# Side-chain swaps in a minibinder against ribosomal protein uS8

The target is the bacterial small ribosomal subunit protein uS8.

Target sequence: MSMQDLMSDFVARINNSILAKNNNCEVLKNNLVINVTNKLTKLGYFESFEIRERTVNVVINLNKIKKIKRMSKPGRRVYTSYSDIPKLFGGHGFYVLSTSKGVLTNIEANASKSGGELLFSIF

Starting binder sequence: DIEAILKRYVDKFNPIFERMEKLKEEYEEKRRAGGSDELEAEFKAKRAALEAEYYAVYAAMLAEMAQ

The two are predicted to dock like this:
């Protein structure tokens, strides 16, 4: 299963948990999912996470997440250059990117002059 | 440092994003009921005000990051 397949599954499972008002969400593990989970925890969207053998157990901060929307998908990947990052504002939240410098928000990617793959938006 | 600043500013940005979503939903509902030049102008003005709020918060965050 490709990294983007697991990222789409990650976004779907987080959305399902938000709709169910269930803060406990288990997702399938790969390096990208771990890095994204860690980033969202540092930003306050998740309260905590636990890495298990094949999964990551995520405690979602339901008071902080309203919506998460998938952008790049297998077979239809979405990339953005450094110069296009300021143009991403459309009122849809923070954009989360996979860059050569790691998983970054659009704000951090702009500050570090790094483009990358546009994974999802979140607010 | 940068992540800590951004984390604090997430709470300031998210209400703006939520209001933008509500504005878009209200506009689409009214447009389906019958659009007008007055409706379009009202939507554009409210969107511009929210964008101004976003960029004001963004500027404050960048100033804090530069300290």
């Amino acid at each position: 299963m490709s990294m983007q397949d697991l990222m789409s599954d990650f976004v779907a499972r987080i959305n399902n948990s938000i709709l169910a008002k269930n803060n406990n969400c288990e997702v399938l593990k790969n390096n990208l999912v771990i890095n994204v989970t860690n980033k969202l925890t540092k930003l306050g969207y998740f309260e905590s996470f636990e890495i298990r053998e094949r999964t990551v157990n995520v405690v979602i901060n339901l008071n902080k997440i309203k919506k998460i929307k998938r952008m790049s998908k297998p077979g239809r990947r979405v990339y953005t250059s450094y110069s296009d990052i300021p143009k991403l504002f459309g009122g849809h939240g923070f954009y989360v990117l996979s860059t050569s410098k790691g998983v970054l928000t659009n704000i951090e990617a702009n500050a570090s002059k790094s483009g990358g793959e546009l994974l999802f938006s979140i607010f | 440092d940068i992540e800590a600043i951004l984390k604090r500013y997430v709470d300031k940005f998210n209400p703006i994003f939520e209001r933008m979503e509500k504005l878009k939903e209200e506009y689409e509902e009214k447009r389906r009921a019958g659009g007008s030049d007055e409706l379009e102008a009202e939507f554009k003005a409210k969107r511009a005000a929210l964008e101004a709020e976003y960029y004001a918060v963004y500027a404050a965050m960048l100033a804090e990051m530069a300290q």

Every structure and outcome described here is a computational prediction, not a measurement.

1. The first round makes the swap E21Q in helix 1 of the binder, where E21 forms a salt bridge with target K67 and lies against target F123. The calculation is essentially indifferent, so the starting design remains the parent, the running best on which each round builds. Q21 keeps the F123 contact without the salt bridge, which suggests that this charge pair contributes little.

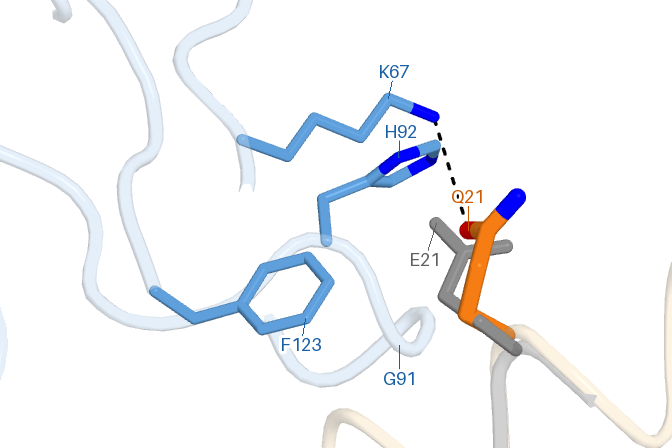
E21Q, with the old side chain in gray, the new one in orange, and target K67, H92 and F123 in blue. The close-ups each come from a single predicted structure, whose polar contacts are dashed; the text follows the consensus of the predictions, so the two can differ.

2. V10Y/E21Y/Y55M alters both helices. In the parent, V10 rests on target Y45 and F94, E21 meets target K67 and F123, and Y55 in helix 2 grazes target P86 and F89. The calculation disfavors the combination. It yields no reliable binding geometry, so crowding by the larger Y10 is only one possible cause.

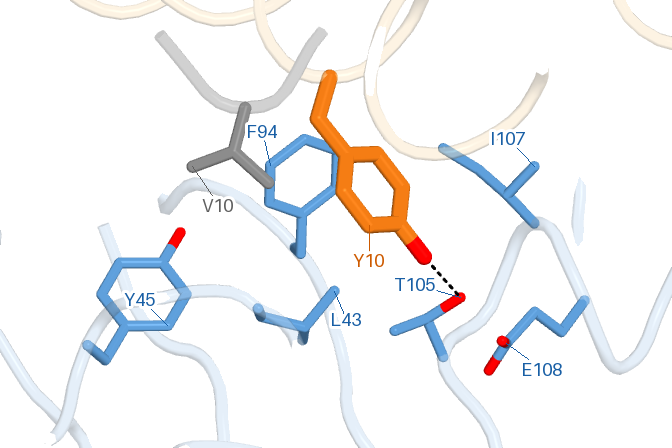
V10Y near target L43, Y45 and F94.

3. V10F/F13I changes neighboring turns of helix 1. Both old residues touch target F94, with V10 also reaching target Y45 and F13 reaching target I107. This pair is strongly disfavored, and the binder cannot be placed with confidence. Enlarging one side chain while shortening the other may spoil the fit around target F94, even though both remain hydrophobic.

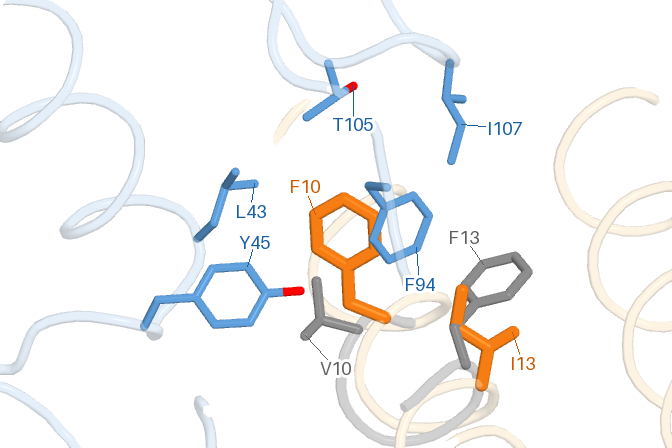
V10F/F13I with target Y45, F94 and I107.

4. E3Y/F17Y/Y55W introduces three new aromatic side chains. Binder E3 pairs with target K39, touches target K42 and sits near the like charge of target E108. Binder F17 covers target G91, G93, F94 and F123, while binder Y55 is peripheral. The calculation strongly disfavors the result. No dependable complex emerges; burying a hydroxyl at position 17 could be costly, but the swaps cannot be separated.

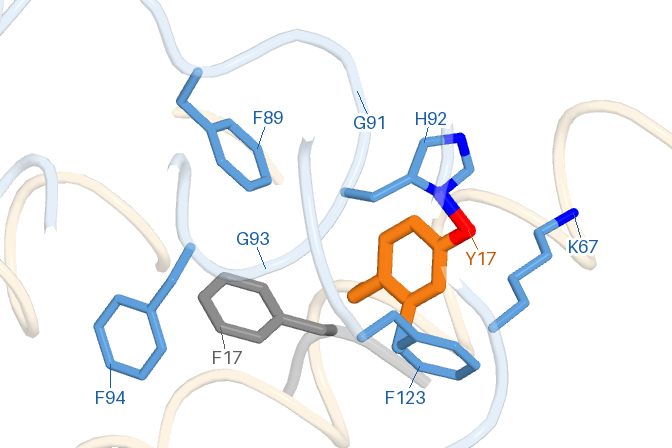
F17Y among target G91, G93, F94 and F123.

5. In V10M/F17D, the binder exchanges the valine beside target Y45 and F94 and the ring lying over target G91, G93, F94 and F123. The variant is strongly disfavored by the calculation. Its placement is uncertain, but aspartate seems poorly suited to a largely nonpolar patch, where its charge would lose water with little compensation.

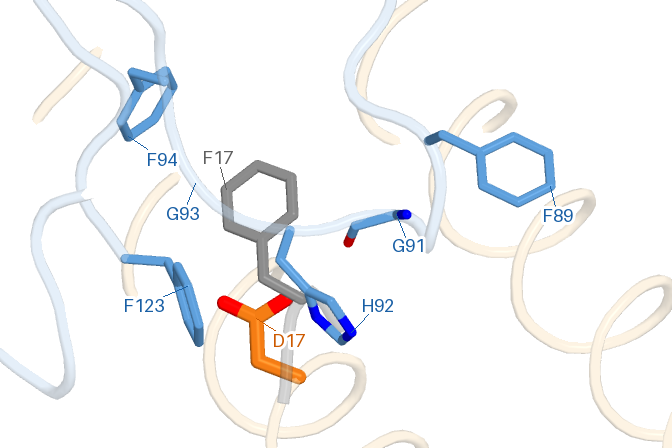
F17D with target G91, G93, F94 and F123.

6. E21K/K24D reverses two charges on helix 1. Binder E21 pairs with target K67, and binder K24 hydrogen-bonds to target H92 and the backbone of target G90. The double reversal is strongly disfavored and leaves the binding mode unresolved. Plausibly, the new lysine repels target K67, while the aspartate cannot donate hydrogen bonds as the old lysine does.

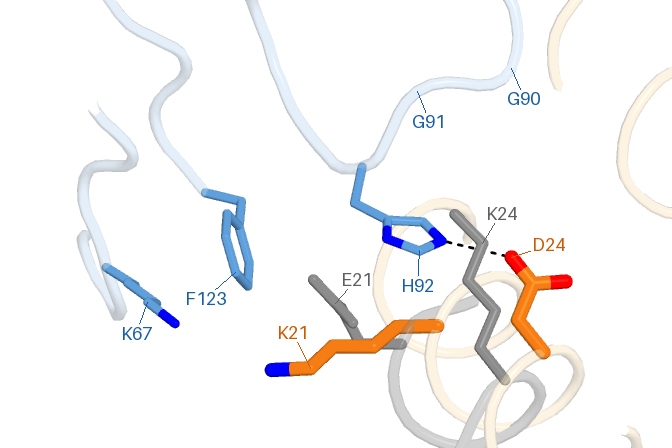
E21K/K24D beside target K67, G90 and H92.

7. F17H/E51N/Y58I replaces the ring next to target F94 and F123, along with two residues of helix 2. There, binder E51 leans on target F89, and binder Y58 touches target I107 and hydrogen-bonds to target N110. The calculation disfavors this set and offers no trustworthy arrangement of the chains. A more polar ring at position 17 or the missing hydroxyl at position 58 might be responsible.

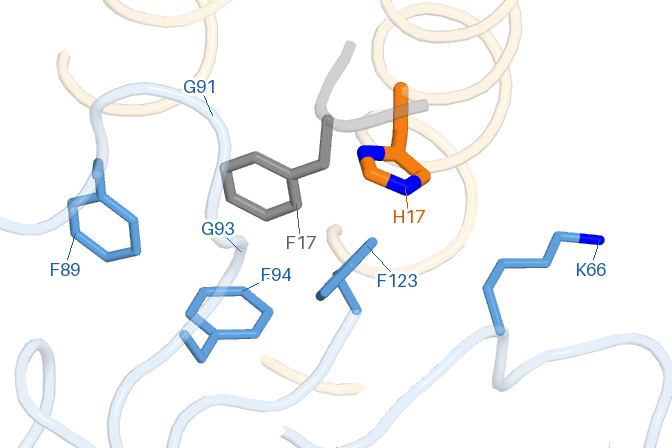
F17H near target G93, F94 and F123.

8. M65W is made near the end of helix 2, where the methionine has no consistent contact with the target. The swap is favored by the calculation, and this design becomes the parent. W65 settles against target A111. Elsewhere, binder Y54 gains a hydrogen bond to target N106, and binder N14 loses contact with target F123. The broad, rigid indole probably extends the interface by covering a small nonpolar residue that the flexible methionine fails to engage.

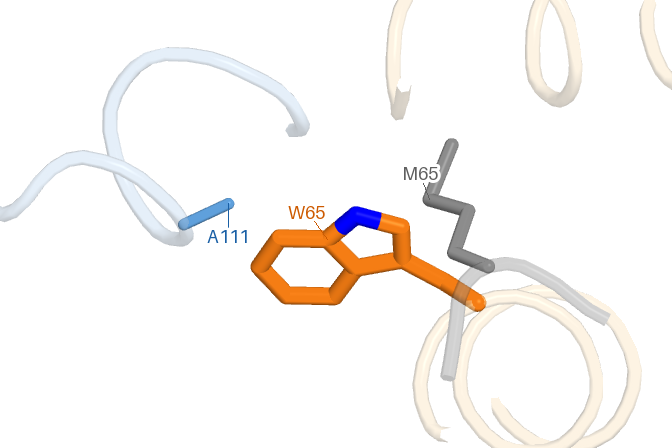
M65W and target A111.

9. F13M puts a flexible chain in place of the binder ring that spans target F94 and I107. The calculation strongly disfavors it. M13 retains only the F94 contact. Binder L6 also loses target F94, binder M20 loses target G91, and the bond to target N106 disappears, although binder E3 gains a salt bridge to target K42 and binder N14 regains target F123. The ring's shape appears to matter for joining the two hydrophobic target residues.

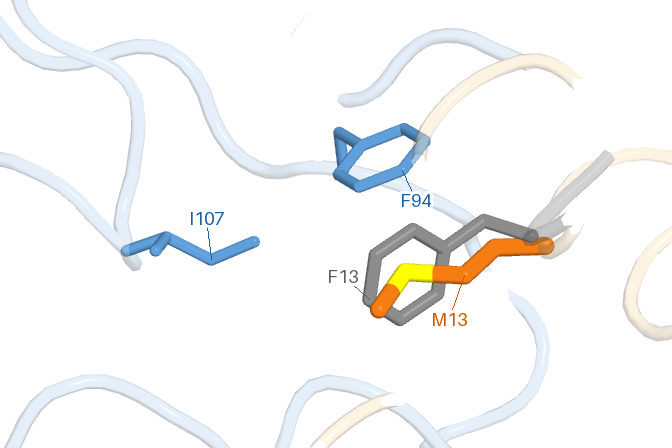
F13M with target F94 and I107.

10. E3Q/E21D makes conservative changes to the glutamates that pair with target K39 and K67, respectively. The pair is disfavored. Binder Q3 hydrogen-bonds to target K39 and touches target K42, binder D21 keeps both of the glutamate's contacts, and binder Y54 loses its bond to target N106. Giving up the salt bridge at position 3 may outweigh any relief of repulsion from target E108, though the shorter D21 could also contribute.

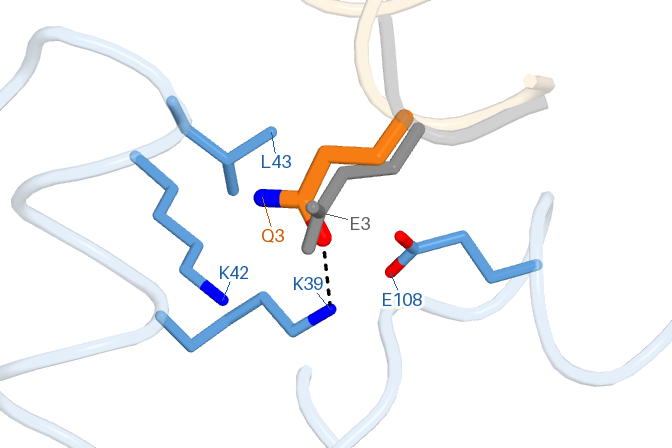
E3Q near target K39, K42 and E108.

11. K7A/Y55Q trims a lysine lying against target L43 and replaces the tyrosine that skims target P86 and F89. The calculation favors the pair, and both swaps join W65 in the parent. Binder A7 still touches target L43, whereas Q55 makes no lasting contact. Binder E3 adds a salt bridge to target K42 and binder V10 reaches target K64, while the bond to target N106 is lost. Removing a positive charge near the target's lysines may help, but neither swap is tested alone.

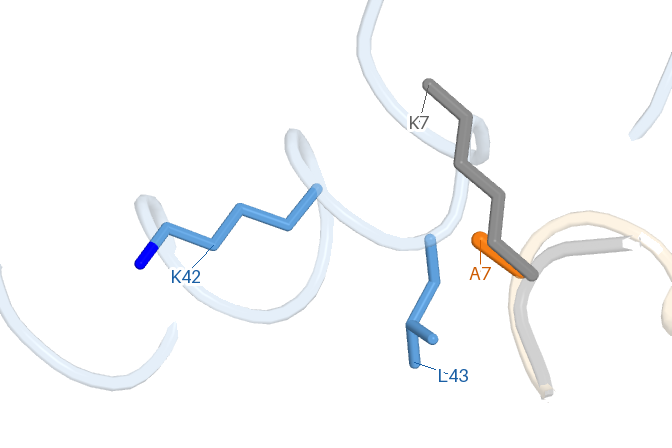
K7A beside target K42 and L43.

12. F17V/E21Y moves aromatic bulk one turn along helix 1. In the current parent, F17 contacts target G93, F94 and F123, and E21 contacts target K67 and F123. This arrangement is strongly disfavored. V17 holds on to target F123 alone, while Y21 meets target K69, S121 and F123 and hydrogen-bonds to that serine. The contacts gained in round 11 vanish. The new tyrosine apparently cannot make up for an uncovered patch at target G93 and F94, and may carry a cost of its own.

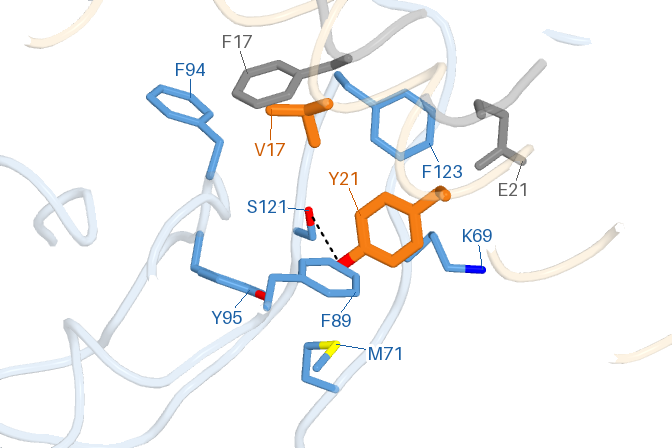
F17V/E21Y with target K69, F94, S121 and F123.

13. E3H/A7S/F17I affects three helix 1 sites: E3, now paired with target K39 and K42; A7, on target L43; and F17, over target G93, F94 and F123. The calculation strongly disfavors the trio and finds no convincing way to seat the binder. Loss of the acidic charge and loss of the flat ring are both reasonable explanations.

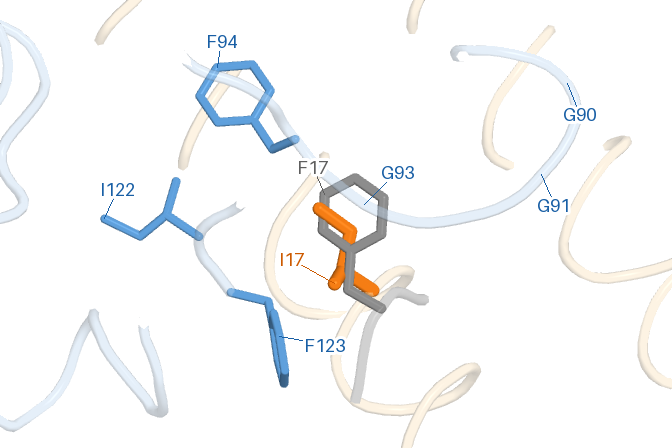
F17I among target G93, F94 and F123.

14. F13M is now applied to the parent carrying A7 and Q55, in which F13 still spans target F94 and I107. Once again it is strongly disfavored. The methionine touches F94 but misses I107, and binder V10 loses target K64. The same local defect in two backgrounds strengthens the inference that position 13 needs to reach both partners.

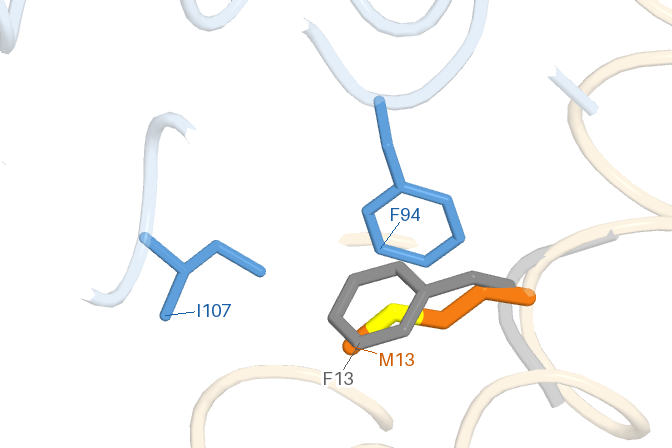
F13M alongside target F94 and I107.

15. W65I exchanges the indole resting on target A111 for a smaller, branched side chain. The calculation disfavors the swap. I65 only brushes target I107, and the binder shifts. Its I2, N14 and F17 pick up target E108, K64 and H92, respectively, but its V10 leaves target K64 and F94, and the salt bridge to target K42 breaks. Since methionine also fares worse than tryptophan here, size and shape seem to count for more than hydrophobicity alone.

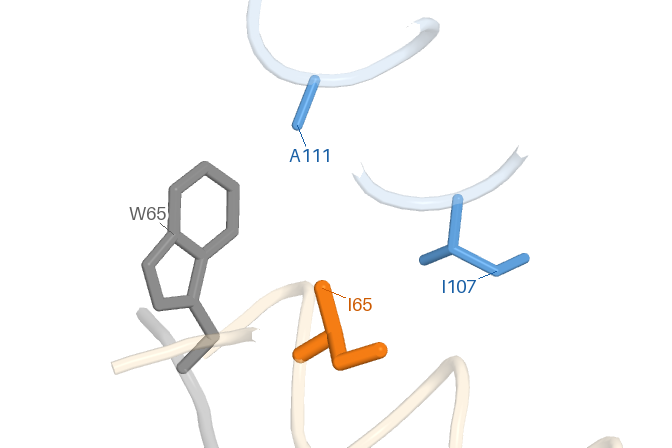
W65I near target I107 and A111.

16. D11K/F17L reverses the charge that pairs with target K64 and puts an aliphatic side chain in place of the ring over target G93, F94 and F123. The design is strongly disfavored, with no well-defined complex. Repulsion between binder K11 and target K64 is a likely burden, and leucine may cover the patch less well than phenylalanine.

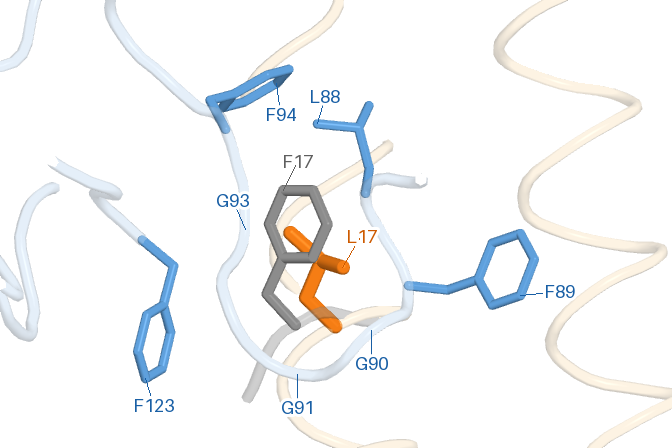
F17L with target G93, F94 and F123.

17. I2W/M61K enlarges binder I2, which has only a glancing contact with target E108, and places a charge at binder M61, which lies on target I107. The calculation strongly disfavors these swaps. The model is too uncertain to show new contacts, but lysine may be a poor neighbor for the nonpolar I107, or the added indole may not fit.

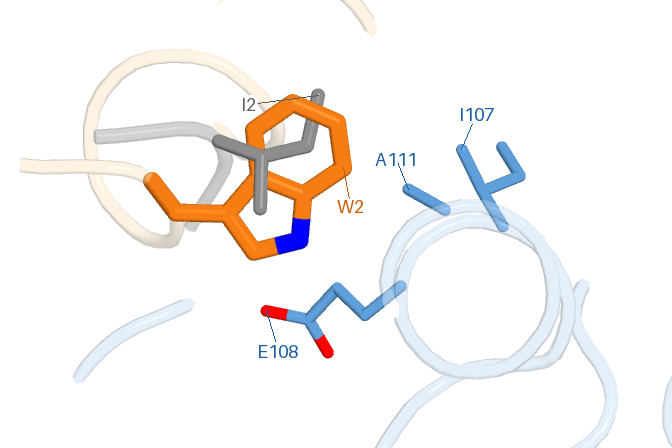
I2W near target I107, E108 and A111.

18. A7V/E21S/Y54L changes the alanine on target L43, the glutamate at target K67 and F123, and the helix 2 tyrosine on target F89. The set is favored by the calculation, and all three swaps are kept. V7 lightly touches target K42 and L43, S21 retains target F123 without a salt bridge, and L54 stays on target F89. Binder N14 gains close contact with target Y45, while binder V10 leaves target K64 and binder E3 keeps only its salt bridge to target K42. These contacts do not clearly explain the gain, though they agree with round 1 that pairing with target K67 is dispensable.

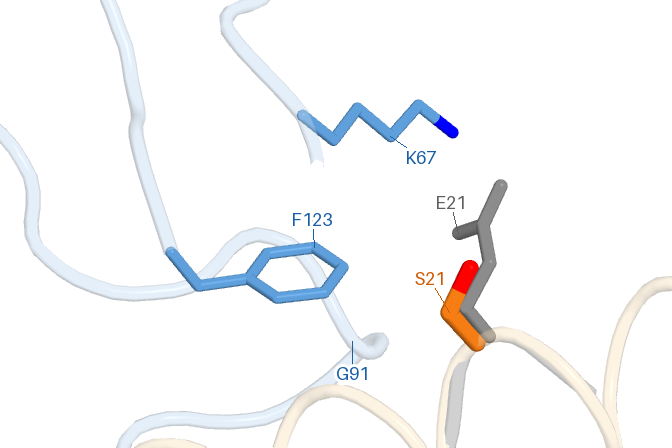
E21S beside target K67, G91 and F123.

The design from round 18 is the best overall. It carries K7V/E21S/Y54L/Y55Q/M65W relative to the start, over which the calculation strongly favors it, and its interface is predicted with confidence.

Final binder sequence: DIEAILVRYVDKFNPIFERMSKLKEEYEEKRRAGGSDELEAEFKAKRAALEAELQAVYAAMLAEWAQ

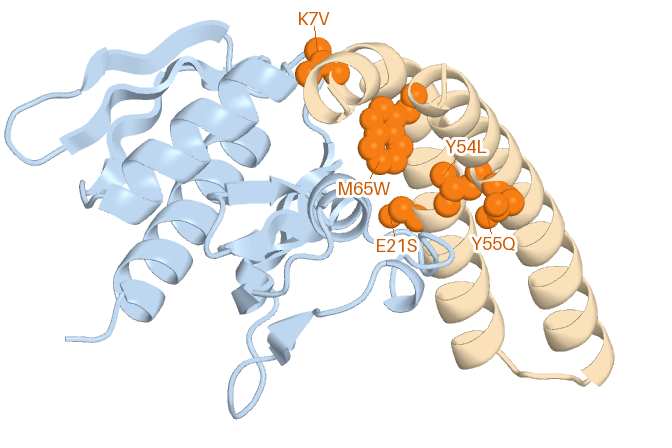
The final complex, with the target in pale blue, the binder in pale orange, and side chains that differ from the start as orange spheres.

Against uS8, the predictions favor a hydrophobic binder face covering target F94, I107 and F123. Helix 1 supplies L6, a compact V10 and the rings of F13 and F17, while helix 2 adds Y58 and M61 at target I107 and a large aromatic, W65, at target A111. The evidence is most direct for F13 and W65, which single swaps isolate. Every design that alters V10 or F17 is disfavored, but each also carries other swaps.

Around this core, the favored designs keep acidic E3 and D11 opposite the target's lysines, along with hydrogen bonds from binder N14 to target Y45 and from binder Y58 to target N110. Binder positions 7, 21, 54 and 55 accept uncharged side chains smaller than the originals. For predicted binding, the changes to avoid are removing the rings at positions 13 and 65 and, less certainly, replacing F17, enlarging V10, putting charge on the hydrophobic face, or pointing lysines at target K64 and K67.